Mutating an antibody Fv against a DUF2267 protein

The target is a DUF2267 domain-containing protein from Arcobacter arenosus: MPVPPEYRVAQQVFESFMKDAAIECNVQTTHMVYNIVVGVFHTFRRRLAFKEAIEFAYVLPPLILALFIAEWDVEEKQVPFKDREEMTKEVKSVRHEHNFSPDTAIINVATALRKHVNIRDFDNYLSKLSKEAQDYWNTK

The starting Fv, numbered sequentially along each chain, is: VH: EVQLVESGGGLVQPGGSLRLSCAASGFSINDLSIHWVRKAPGKGLEWVARIFAGGGTTRYADSVKGRFTISADTSKNTAYLQMNSLRAEDTAVYYCSRDLDLAHAALGYWGQGTLVTVSS VL: DIQMTQSPSSLSASVGDRVTITCRASQDIGYFLAWYQEKPGKAPKLLIYSADDLQSGVPSRFSGSRSGTDFTLTISSLQPEDFATYYCQQLSSPPYTFGQGTKVEIK

All structures and binding outcomes here are computational estimates, and none has been measured.

The first variant combines heavy-chain T57N and A105V. Thr57 rests against target Asp83 and hydrogen-bonds to it, while Ala105 only grazes target Lys82. The variant is predicted to bind more tightly and becomes the parent. Asn57 keeps both contacts, and Val105 lightly reaches target Pro80 as well as Lys82. Elsewhere, light-chain Tyr31 settles against target Lys77, and heavy-chain Arg50 loses a salt bridge to target Asp83. The larger valine may fill space better, but neither mutation can be credited alone.

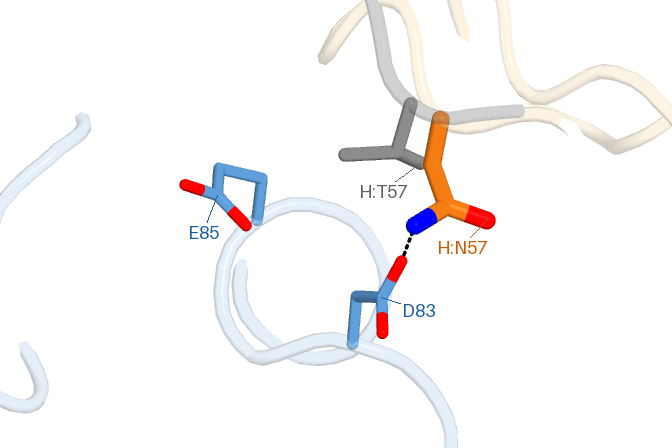
Heavy-chain T57N, with the old side chain in gray, the new one in orange, and target Asp83 and Glu85 in blue. In every panel, a dashed line is a polar contact in that particular model; the text follows the consensus of the predictions, so the two can differ.

Light-chain G30N puts a side chain on a glycine that has no lasting contact with the target. The modelled interaction gets stronger, and the mutation is carried forward. Asn30 hydrogen-bonds to target Gln78, and light-chain Ser50 gains a backbone hydrogen bond to target Lys77. Amides can both donate and accept hydrogen bonds, which probably makes asparagine a good partner for this loop glutamine.

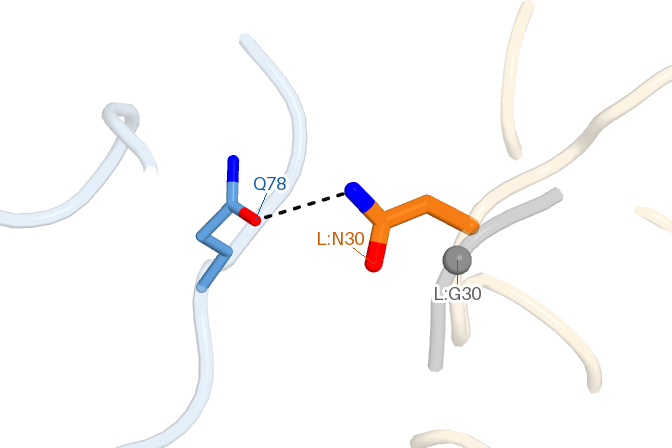
Light-chain G30N beside target Gln78.

Heavy-chain A103D is paired with light-chain Y31N. In the parent, Ala103 lies against target Val79, and Tyr31 against target Lys77. This variant is expected to be a much weaker binder, so the parent stays. It cannot be placed on the target with confidence, leaving no new contacts to interpret. A charge beside nonpolar Val79 and the loss of an aromatic ring could both be costly, and this variant cannot separate them.

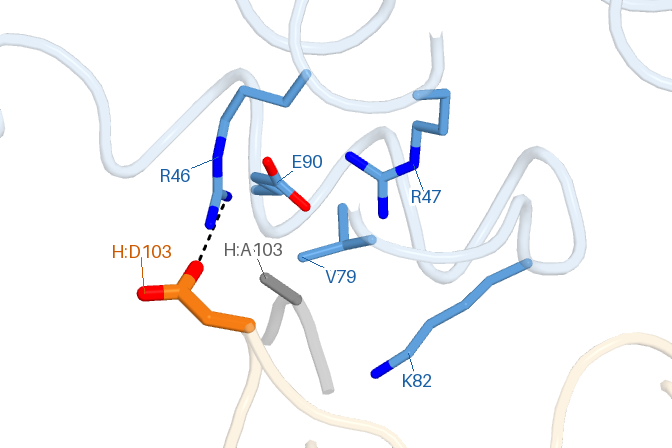
Heavy-chain A103D with target Arg46, Arg47, Val79, Lys82 and Glu90.

Heavy-chain L32Y replaces a CDR-H1 leucine that makes no consistent target contact. Predicted binding is about the same, and the parent is kept. Tyrosine does not engage the target either, so its ring and hydroxyl apparently have little to offer here.

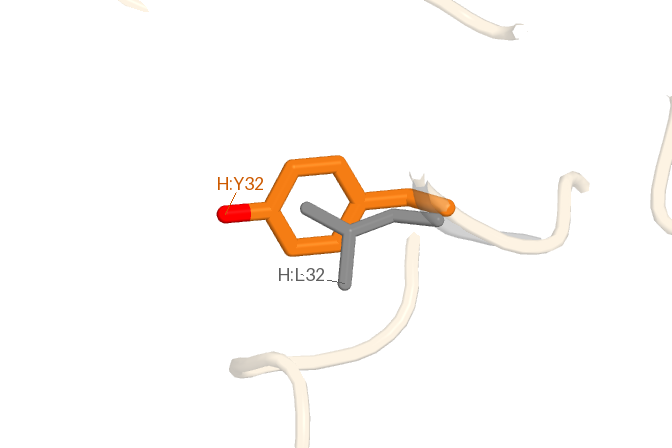
Heavy-chain L32Y, with no target residue near enough to draw.

Light-chain S50I changes the CDR-L2 serine that forms a backbone hydrogen bond to target Lys77. The variant is predicted to bind more weakly and is dropped. Ile50 leans on Lys77, but the hydrogen bond is gone, as is the contact between light-chain Tyr31 and that lysine. A branched, nonpolar side chain may disturb the way its neighbours fit around Lys77.

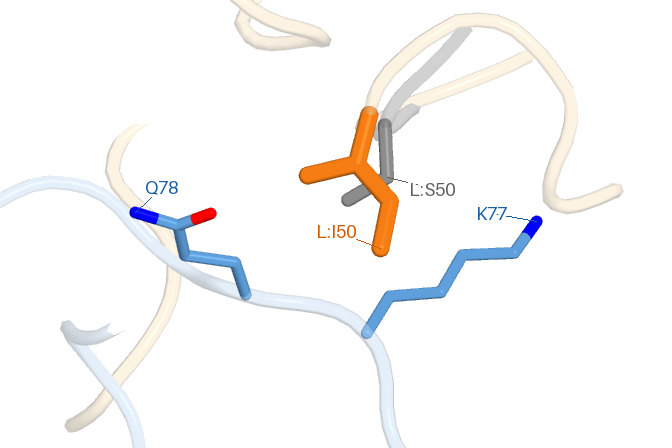
Light-chain S50I beside target Lys77 and Gln78.

In heavy-chain D31T, the aspartate being replaced lies against target Lys89 and forms a salt bridge with it. The modelled interaction hardly changes, and the parent keeps Asp31. Thr31 only brushes the lysine. The salt bridge therefore seems dispensable when a small polar residue takes over, perhaps because water competes for the charges and leaves the pair little net benefit.

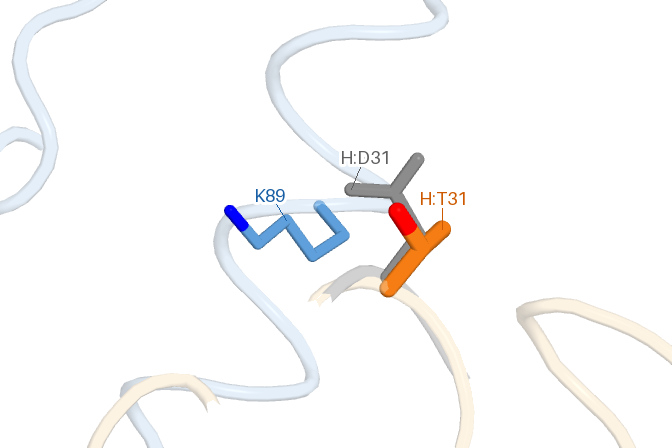
Heavy-chain D31T beside target Lys89.

Heavy-chain F52T comes together with light-chain L91V. Phe52 spreads across target Glu85, Glu86 and Lys89, whereas Leu91 just reaches target Pro80. Binding is predicted to be much weaker, and neither mutation is kept. No reliable bound arrangement emerges. Losing the broad ring against the target helix is a plausible cause, though the light-chain mutation may contribute.

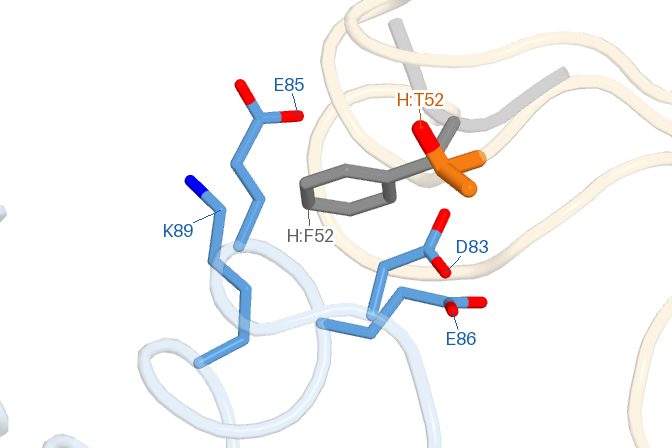
Heavy-chain F52T with target Asp83, Glu85, Glu86 and Lys89.

Light-chain S50Y returns to the serine with the backbone hydrogen bond to target Lys77. A weaker binder is expected, so the parent stands. Tyr50 gives up that bond and lies on target Val79 and Pro80. Light-chain Asp53 gains packing against Lys77, but light-chain Tyr31 loses it, as happens with isoleucine. The added nonpolar contact apparently fails to repay the rearrangement around the lysine.

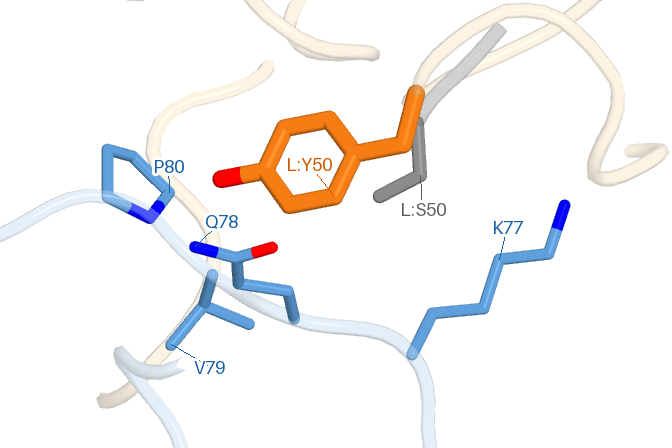
Light-chain S50Y with target Lys77, Gln78, Val79 and Pro80.

Heavy-chain L102G alters a CDR-H3 leucine whose side chain rests on target Lys89 and Glu90 and whose backbone hydrogen-bonds to target Lys82. The modelled interaction gets far weaker, and leucine is retained. The variant has no dependable position on the target. Lysine and glutamate carry hydrocarbon stems that a leucine can cover, and glycine probably both removes this cover and loosens the loop.

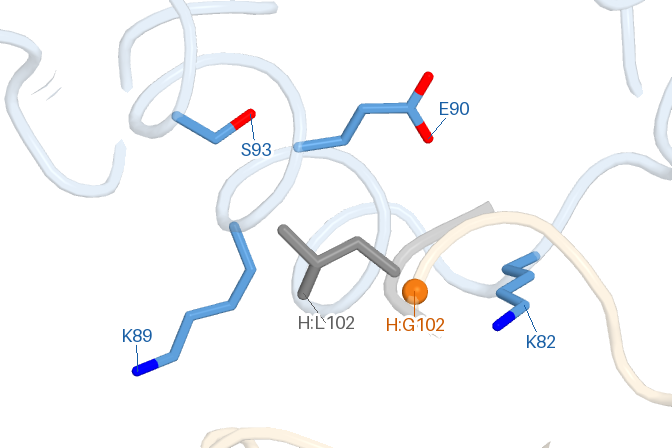
Heavy-chain L102G with target Lys82, Lys89, Glu90 and Ser93.

Light-chain P94Y exchanges a CDR-L3 proline that has no persistent target contact. This variant is expected to be a stronger binder and becomes the parent. Tyr94 makes no persistent contact either, and heavy-chain Arg59 loses its salt bridge to target Asp83. The contacts do not explain the gain, although an indirect effect on loop shape is possible.

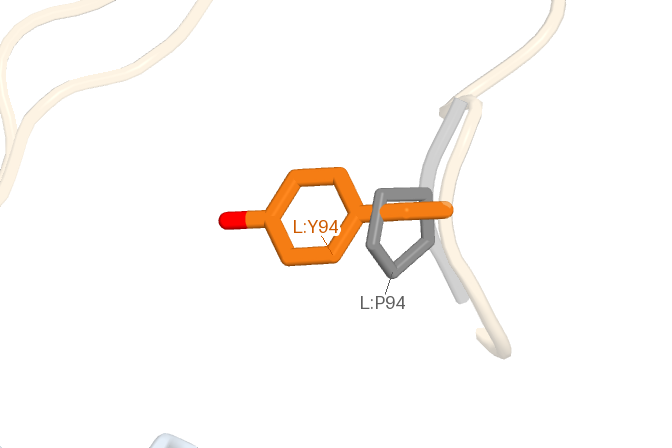
Light-chain P94Y, with no target residue close enough to show.

Heavy-chain D31V revisits the aspartate paired with target Lys89. The variant is predicted to bind more weakly and is set aside. Val31 barely reaches the lysine, while heavy-chain Arg59 regains its salt bridge to target Asp83. Threonine also gives up the Lys89 salt bridge, with little effect, so the lost charge is not a full explanation. Valine has a methyl where threonine has a hydroxyl, suggesting that polarity matters, though the two variants have different parents.

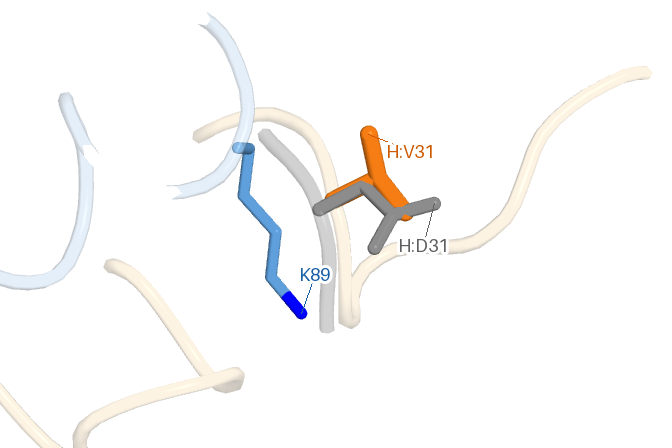
Heavy-chain D31V beside target Lys89.

Heavy-chain A103D now appears alone, replacing the alanine that sits against target Val79. The modelled interaction gets much weaker, and the parent is unchanged. Asp103 leaves Val79 to contact target Arg46 and form a salt bridge with it, but also comes close to target Glu90. Charge repulsion and lost nonpolar packing probably outweigh the new pairing. This mutation could therefore account for the earlier double variant's result, while the effect of light-chain Y31N remains unknown.

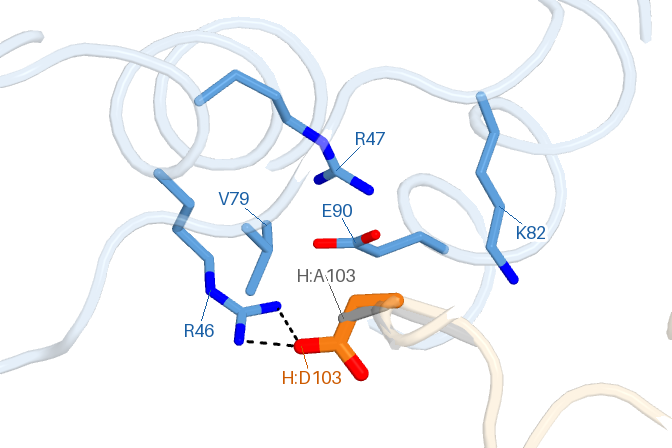
Heavy-chain A103D among target Arg46, Arg47, Val79, Lys82 and Glu90.

Heavy-chain F52N puts a small amide in place of the ring covering target Glu85, Glu86 and Lys89. Weaker binding is predicted, so Phe52 stays. Asn52 reaches only Glu86, which supports the idea that this position needs a broad surface spanning several side chains of the helix.

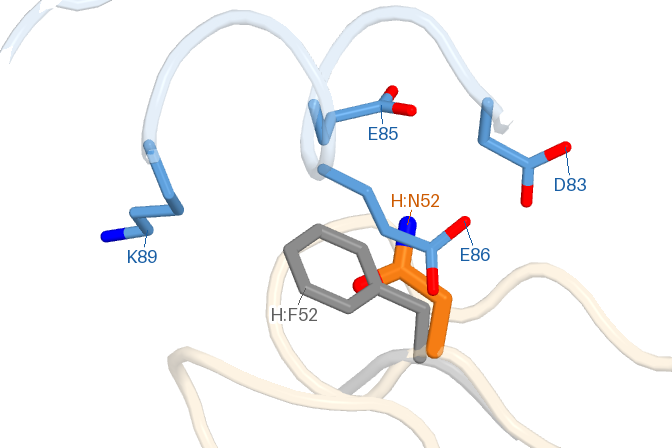
Heavy-chain F52N with target Asp83, Glu85, Glu86 and Lys89.

Heavy-chain F52Y and V105Y introduce two tyrosines. In the parent, Phe52 covers target Glu85, Glu86 and Lys89, and Val105 now sits against target Pro80 and Lys82. The variant is expected to be a weaker binder and is not kept. Tyr52 holds both glutamates but loses Lys89. Tyr105 keeps Lys82 and trades Pro80 for packing and a hydrogen bond with Glu86, while heavy-chain His104 gains a backbone hydrogen bond to target Lys82. The lost packing may matter more than the added hydrogen bonds, but the cost cannot be assigned to either mutation.

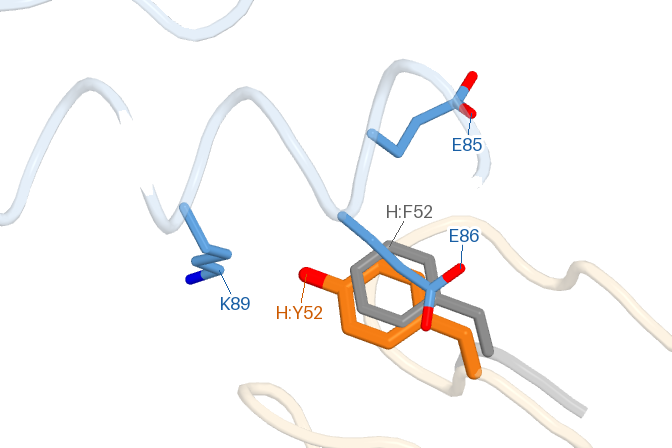
Heavy-chain F52Y with target Glu85, Glu86 and Lys89.

Light-chain S50Q lengthens the serine, which in the current parent rests against target Lys77. Predicted binding is essentially unchanged, and the parent is retained. Gln50 keeps that contact, makes a backbone hydrogen bond to Lys77, and hydrogen-bonds to the backbone of target Gln78. A flexible polar side chain seems to fit where isoleucine and tyrosine do not, though the cost of ordering it may cancel its extra bonds.

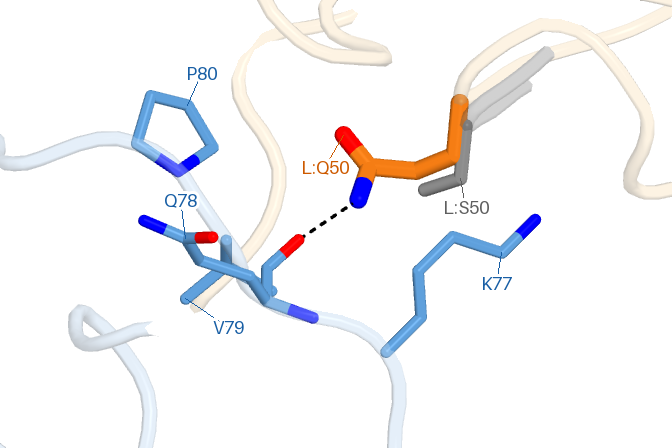
Light-chain S50Q with target Lys77, Gln78, Val79 and Pro80.

The best design overall carries heavy-chain T57N and A105V with light-chain G30N and P94Y. It is predicted to bind much more tightly than the starting Fv, and its interface is modelled with moderate confidence. Its sequence is: VH: EVQLVESGGGLVQPGGSLRLSCAASGFSINDLSIHWVRKAPGKGLEWVARIFAGGGNTRYADSVKGRFTISADTSKNTAYLQMNSLRAEDTAVYYCSRDLDLAHVALGYWGQGTLVTVSS VL: DIQMTQSPSSLSASVGDRVTITCRASQDINYFLAWYQEKPGKAPKLLIYSADDLQSGVPSRFSGSRSGTDFTLTISSLQPEDFATYYCQQLSSYPYTFGQGTKVEIK

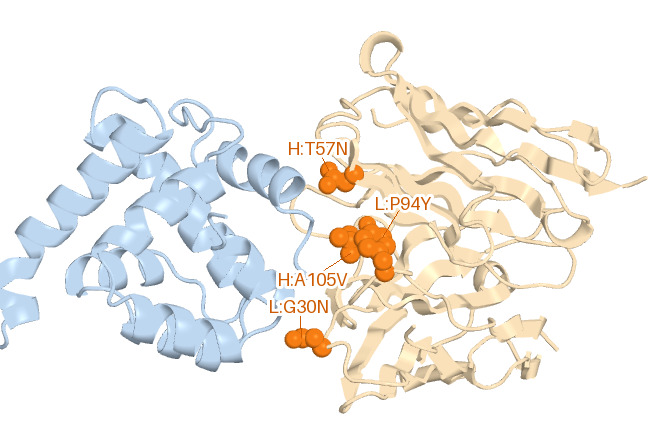
The final complex, with the target in pale blue, the binder in pale orange, and side chains that differ from the start as orange spheres.

The predictions favor a binder that keeps nonpolar packing even on this highly charged site. The clearest cases are on the heavy chain: aromatic Phe52 and aliphatic Leu102 against the target helix from Glu85 to Glu90, and small, uncharged Ala103 against target Val79. Heavy-chain His104 and Val105 and light-chain Tyr31 and Phe32 add to the cover of the target loop from Lys77 to Lys82.

Around that packing, the predictions favor polar partners: an amide at light-chain position 30 for target Gln78, serine or glutamine at light-chain position 50, and aspartate or threonine at heavy-chain position 31. Heavy-chain Asn57 and Val105 are supported only as a pair, and light-chain Tyr94 is favored for no evident reason. The final model also has salt bridges from heavy-chain Arg50 to target Asp83 and Glu86, heavy-chain Asp99 to target Lys82, and light-chain Asp52 and Asp53 to target Lys77, although these binder residues are never mutated.

The changes to avoid, according to the predictions, are shrinking heavy-chain Phe52 or Leu102, placing an acid at heavy-chain position 103 near target Glu90, putting valine at heavy-chain position 31, and crowding light-chain position 50 with a branched or aromatic side chain.